Designing a minibinder for a biotin carboxyl carrier protein

A tryptophan on an extended strand marks this site on the biotin carboxyl carrier protein subunit of acetyl-CoA carboxylase from Bacteroidota. An 80-residue minibinder lies against it with its first and third helices. All structures and effects here come from a structural model: they are plausible predictions, untested by experiment.

Target: MAENTIYKPLIVHSAVYKTEYTRKYENRIKWEKPDENKILSFIPGTIIGIQAKEGQKLKEGDVILILEAMKMHNKVQMPFDGKVVKIYVTKGEKIPKMHLMLEVERI

Starting binder: SYSEVMAMFNKFQMYYYRLARPSGGESRRLYRFFRNLYRQAREFLREALEEDDPDEEMVEFLRDMIPMFADILEYLAENN

Structure prediction before any mutation:
């Protein structure tokens, strides 16, 4: 062990610490505006059921699927009048946050 | 509570995709809408952390959403 290299904390002096802090802040995943055709999960959870089918036309507010998250059943709803193009998830699947669940297209 | 947080989240989900193409007037309405959600999320996080045994799942969710709301507000202020 190189005891003379214990200066790692000392390298993080005021200026270096601020630079490292700024870099850490900028290294987080920064949000980007959505693609309206790609419906994402914003919470990790379990797919309880899928009401929609590929090719189906839905109106704004129609339930697409139910995701169990934070001990509740979250209804994922169609954000605009449109058509379901493709469904990437299945009943019983555990998904992470920011997961692509389905593709839609505006009518 | 869970139901209050989920009510906020449901509103977020219904309006989120409007960010893809904000119009001028709608951009200002969206800014106020997401600012309200941002304020609610911060209050909910503070309340959750005040519990003797904070719900880790709720805290993690709120800690994820708050920076995203801040980024959304910055986007709306800069690009419209």
């Amino acid at each position: 062990m190189a005891e003379n290299t214990i200066y790692k904390p000392l390298i993080v002096h005021s200026a270096v610490y601020k630079t490292e802090y700024t870099r850490k802040y900028e290294n987080r995943i920064k949000w980007e505006k959505p693609d309206e055709n790609k419906i994402l999960s914003f919470i990790p959870g379990t797919i309880i059921g899928i009401q929609a089918k590929e090719g189906q036309k839905l109106k704004e507010g129609d339930v697409i699927l139910i995701l169990e998250a934070m001990k509740m059943h979250n209804k994922v709803q169609m954000p605009f009048d449109g058509k379901v193009v493709k469904i990437y998830v299945t009943k019983g699947e555990k998904i992470p946050k920011m997961h692509l669940m389905l593709e839609v297209e505006r009518i | 509570s869970y139901s209050e947080v989920m009510a906020m989240f449901n509103k977020f989900q219904m309006y989120y995709y409007r960010l893809a193409r904000p119009s001028g007037g709608e951009s200002r309405r969206l800014y106020r809408f997401f600012r309200n959600l941002y304020r609610q999320a911060r209050e909910f996080l503070r309340e959750a952390l005040e519990e003797d045994d904070p719900d880790e799942e709720m805290v993690e969710f709120l800690r994820d959403m708050i920076p995203m709301f801040a980024d959304i507000l910055e986007y709306l202020a800069e690009n419209n």

Each candidate is compared with the working design, the best so far.

Problem: Binder Tyr2 rests on target Met70 and Met72, while Asn10 and Met58 only graze the target. What does Y2P/N10Q/M58V do?

Solution: It is predicted to stabilize the complex and becomes the working design. Pro2 keeps the Met72 contact, Gln10 remains peripheral, and binder Val58 and Val5 settle on Met70. Closer packing around that methionine may help, though no single mutation can take the credit.

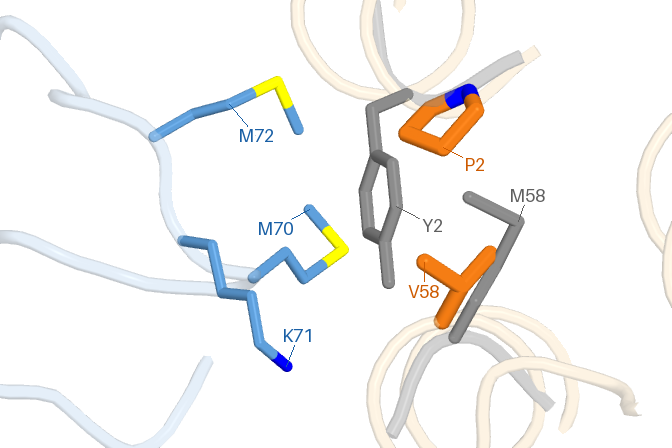
Y2P and M58V near target Met70, Lys71 and Met72, with old side chains gray, new ones orange and target residues blue. Throughout, dashed lines are the polar contacts of just the one model drawn; the text counts only contacts that most of the models share.

Problem: Binder Gln13 hydrogen-bonds to target Asn74, Tyr16 bonds to Trp31 and packs against it, Pro34 and Phe42, and Asp64 pairs with Lys97. How does Q13T/Y16N/D64Y fare?

Solution: The model predicts a less stable complex. Asn16 keeps the hydrogen bond but loses the ring's packing, and Thr13 drops the Asn74 bond. Tyr64 trades the salt bridge for a bond to the target's Phe42 backbone, apparently too little compensation.

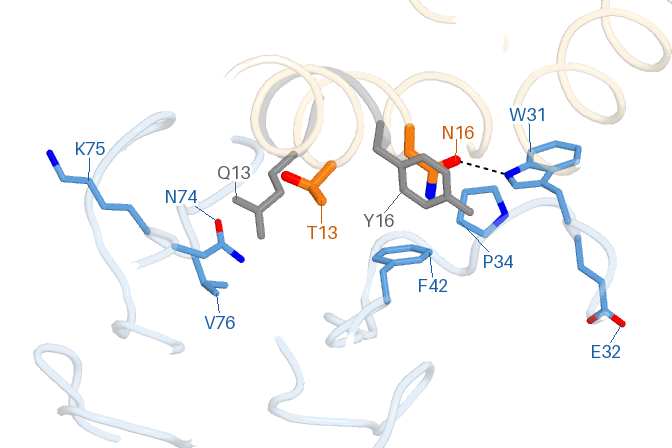
Y16N and Q13T with target Trp31, Pro34, Phe42 and Asn74.

Problem: Binder Asn80 has no lasting target contact. Does N80Q matter?

Solution: Predicted stability is essentially unchanged. Gln80 also stays clear of the target.

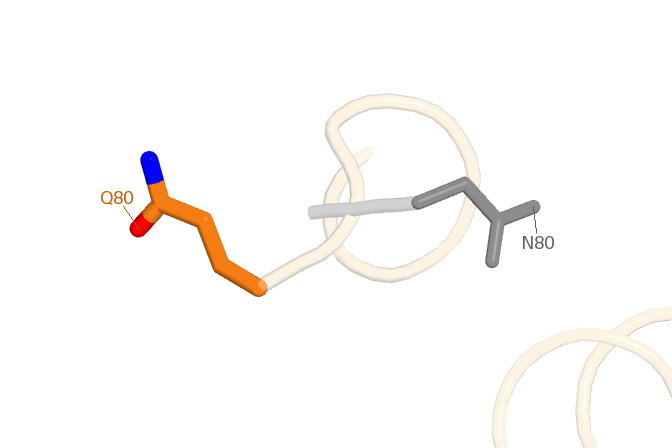
N80Q, with the old binder overlaid on the new pose and no target residue near enough to draw.

Problem: Binder Phe12 lies on target Phe42, Arg21 pairs with Glu36, and Glu57 bonds to the Met70 backbone. What follows from F12L/R21F/E57M?

Solution: This candidate is predicted to destabilize the complex. Each new side chain touches its old partner, and Met57 adds target Ile43. However, both polar links vanish, as does binder Gln13's bond to Asn74, and greasy contact may not repay those losses.

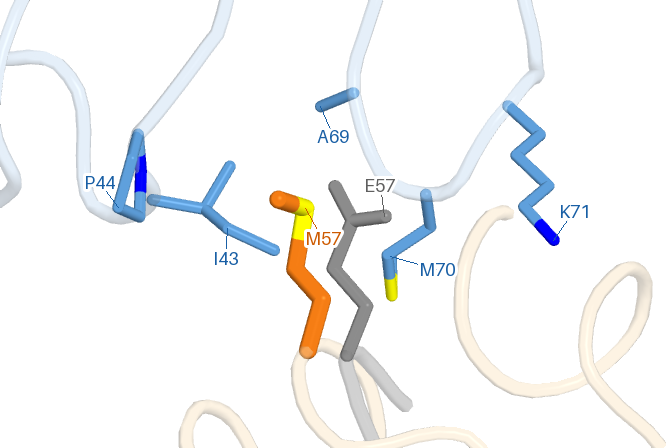
E57M with target Ile43, Ala69 and Met70.

Problem: Binder Phe9 touches target Phe42, Ile43 and Asn74, Phe12 touches Phe42, and Asp64 pairs with Lys97. What about F9I/F12R/D64Y?

Solution: A large loss of stability is predicted. Ile9, Arg12 and Tyr64 all meet Phe42, but the salt bridge is gone and binder Tyr16 leaves that ring. Putting a charge against this nonpolar patch may be part of the cost.

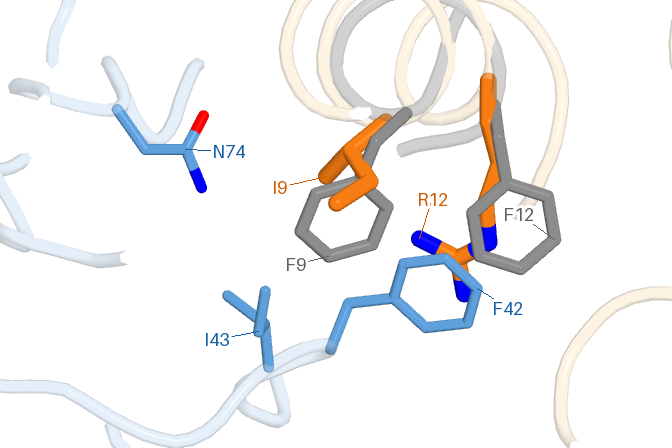
F9I and F12R with target Phe42, Ile43 and Asn74, the old binder overlaid on the new pose.

Problem: Binder Asp71 sits against target Trp31. What does D71V change?

Solution: The complex is predicted to be destabilized. Val71 touches Trp31 and adds target Ile29, but binder Tyr16 loses its bond to Trp31 and Met68 loses contact with it. A hydrophobic residue here may unsettle its neighbours around the tryptophan.

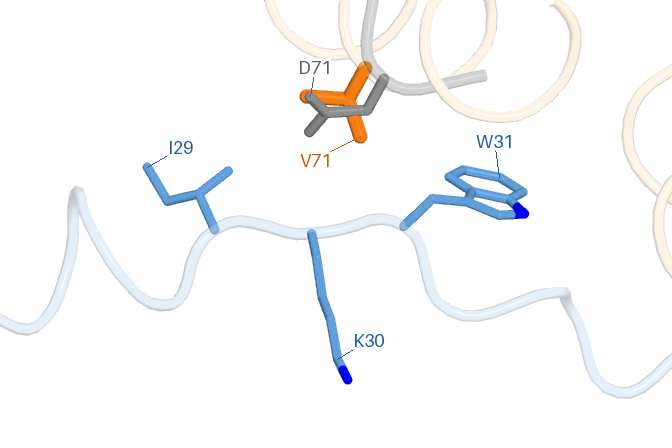
D71V with target Ile29, Lys30 and Trp31.

Problem: Binder Leu19 nestles against target Trp31 and Pro34. How does L19Y compare?

Solution: It is predicted to destabilize the complex severely. Tyr19 has the same partners, so the contacts explain little. A larger, polar-tipped side chain may fit this nonpolar spot poorly.

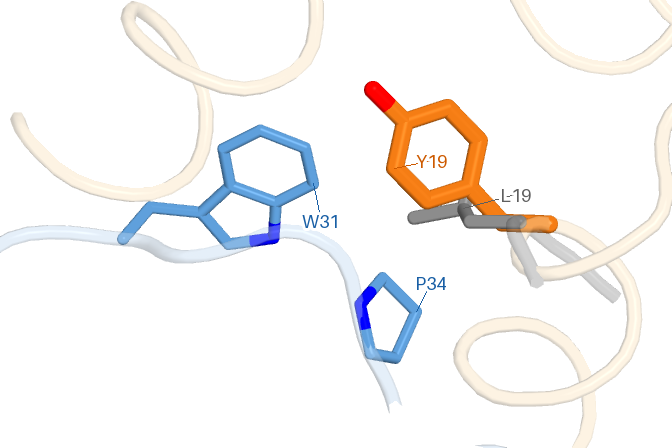
L19Y with target Trp31 and Pro34.

Problem: Binder Arg21 forms a salt bridge with target Glu36, close to target Arg106. What is the effect of R21Y?

Solution: The prediction hardly moves, and the working design stays. The tyrosine still leans on Glu36. Losing the bridge may be offset by relieving repulsion from Arg106.

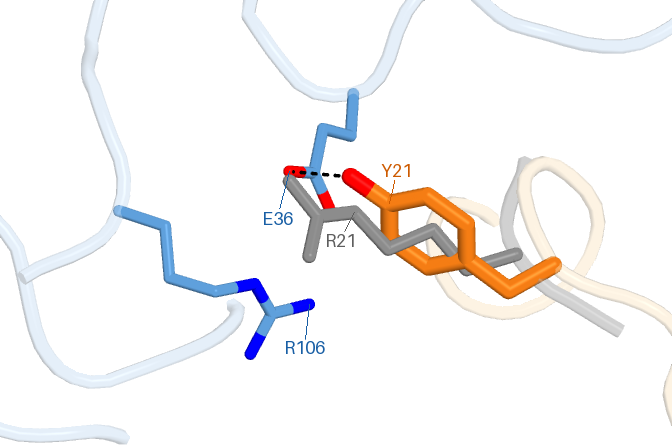
R21Y with target Glu36 and Arg106.

Problem: Binder Pro2 touches target Met72, while Tyr16 and Asp71 flank Trp31. What happens with P2Y/Y16M/D71M?

Solution: Predicted stability falls sharply. Tyr2 bonds to target Lys71 and both methionines touch Trp31, but Met16 lacks tyrosine's hydrogen bond and binder Met68 slips off the tryptophan. Disruption there is a likely contributor.

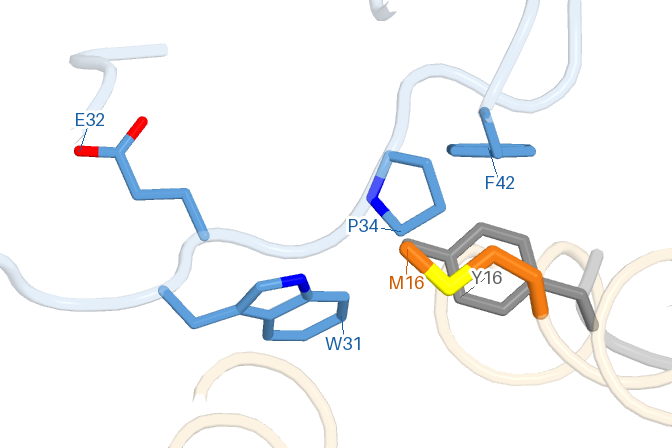
Y16M with target Trp31, Pro34 and Phe42.

Problem: Binder Phe9 spans target Phe42, Ile43 and Asn74. What does F9L do?

Solution: This mutation is predicted to stabilize the complex and joins the working design. Leu9 keeps only Asn74, but binder Met6 gains target Met70 and His73, and binder Gln10 bonds to the Lys75 backbone. The smaller, helix-friendly leucine may let the first helix sit closer to this strand.

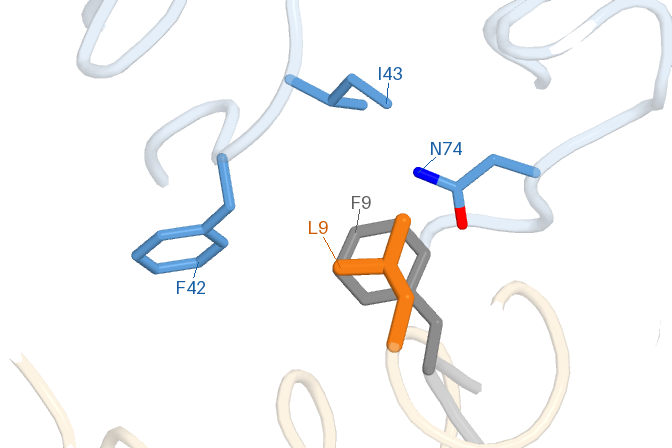
F9L with target Phe42, Ile43 and Asn74.

Problem: Binder Gln10 bonds to the target's Lys75 backbone, Met68 touches Trp31 and Met98, and Asp71 now engages Tyr25, Arg28 and Trp31. How does Q10D/M68Y/D71W fare?

Solution: The model predicts strong destabilization. Asp10 bonds to Asn74 instead, while Tyr68 and Trp71 keep only Trp31. Asp71's polar links disappear and binder Tyr16 loses the tryptophan, perhaps crowded out by the new rings.

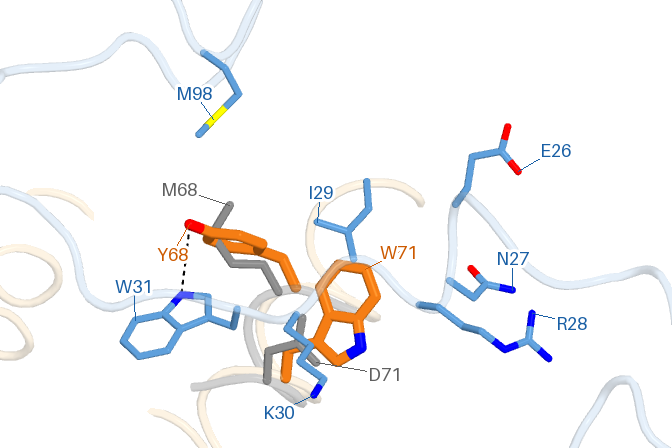
D71W and M68Y with target Arg28, Trp31 and Met98.

Problem: Binder Met65 brushes target Phe42, Pro67 touches Tyr25, and Tyr75 lies on Trp31 and Lys33. What comes of M65I/P67A/Y75W?

Solution: The complex is predicted to be about as stable as before, so nothing is kept. Ile65 and Ala67 make no lasting contact, while Trp75 retains both partners, suggesting that either ring serves.

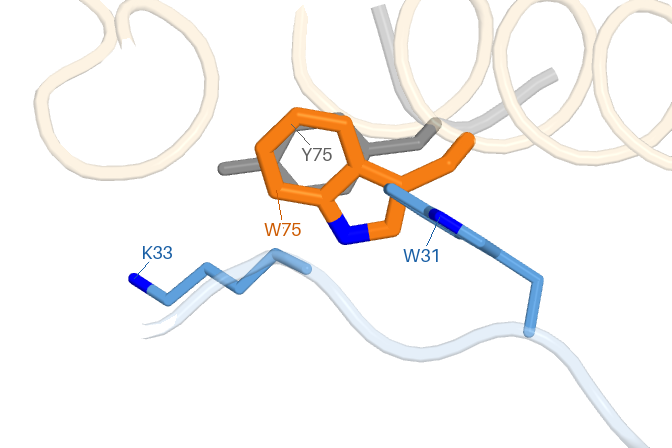
Y75W with target Trp31 and Lys33.

Problem: Binder Ala20 sits against target Pro34 and Glu36. What does A20L bring?

Solution: Destabilization is predicted. Leu20 reaches target Lys33 and Asp35 too, but binder Tyr17 loses Pro34 and Arg21 loses its salt bridge. The added bulk probably displaces its neighbours.

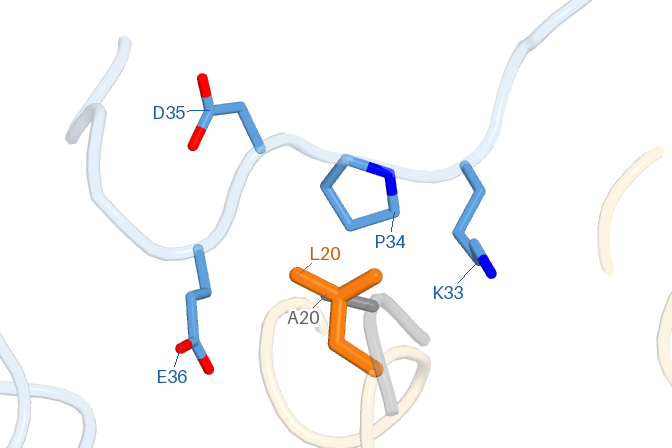
A20L with target Lys33, Pro34, Asp35 and Glu36.

Problem: Binder Leu19 still contacts target Trp31 and Pro34. What about L19E?

Solution: It is predicted to destabilize the complex greatly. Glu19 touches both, but hydrogen bonds to the target from binder Gln10 and Asp71 disappear. Together with the tyrosine result, this suggests that the spot needs a compact, wholly nonpolar side chain.

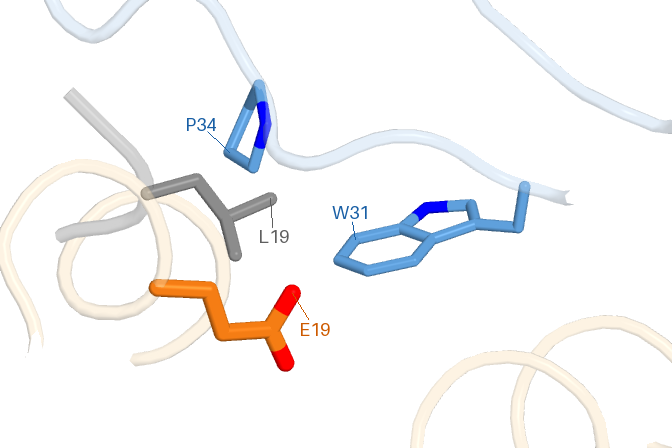
L19E with target Trp31 and Pro34.

Problem: Binder Ser1 and Asp52 are loop residues without steady target contacts, and Tyr75 meets target Trp31 and Lys33. Does S1G/D52P/Y75W make a difference?

Solution: Little changes in predicted stability, and the working design stands. Gly1 and Pro52 stay off the interface, and Trp75 covers the same partners.

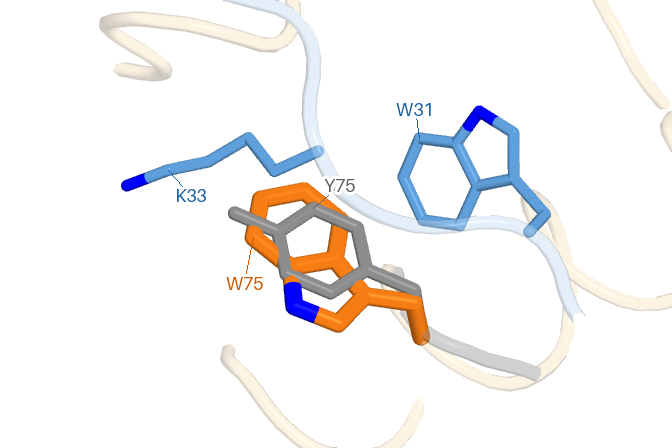
Y75W beside target Trp31 and Lys33.

Problem: Binder Pro2 now just grazes target Met72, Pro67 touches Tyr25, and Tyr75 touches Trp31 and Lys33. How does P2S/P67I/Y75W compare?

Solution: The prediction is again level. Ser2 contacts Met72, Ile67 shifts to target Arg28, and Trp75 keeps its partners. These positions appear tolerant.

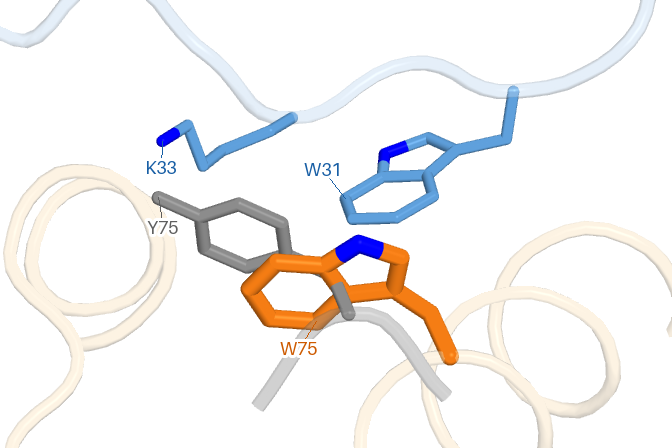
Y75W against target Trp31 and Lys33.

The best design carries Y2P/F9L/N10Q/M58V. It is predicted to form a more stable complex than the starting binder, with a confidently modelled interface.

Final binder: SPSEVMAMLQKFQMYYYRLARPSGGESRRLYRFFRNLYRQAREFLREALEEDDPDEEVVEFLRDMIPMFADILEYLAENN

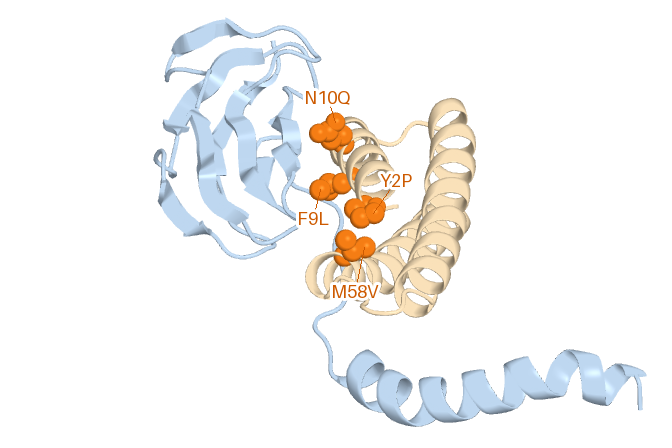
The final complex, target pale blue and binder pale orange, with side chains that differ from the start as orange spheres.

The predictions favor a close fit around target Trp31 and Pro34: leucine at binder position 19, a small alanine at 20, and aspartate at 71, within reach of target Tyr25 and Arg28. Tyrosine at 16 supplies both packing and a hydrogen bond, although it is only ever replaced alongside other mutations. Position 75 accepts tyrosine or tryptophan.

Along the target's stretch from Met70 to Lys75, they favor leucine over phenylalanine at binder position 9, with Val5, Met6 and Val58 packing and Gln10 and Gln13 hydrogen-bonding. Binder Phe12 on target Phe42, and Asp64 paired with target Lys97, seem worth keeping, on evidence from combined mutations only.

They disfavor polar or charged groups at binder position 19, bulk at 20 and hydrophobic replacements at 71. Extra contacts appear to be of little use when they disturb the neighbouring side chains.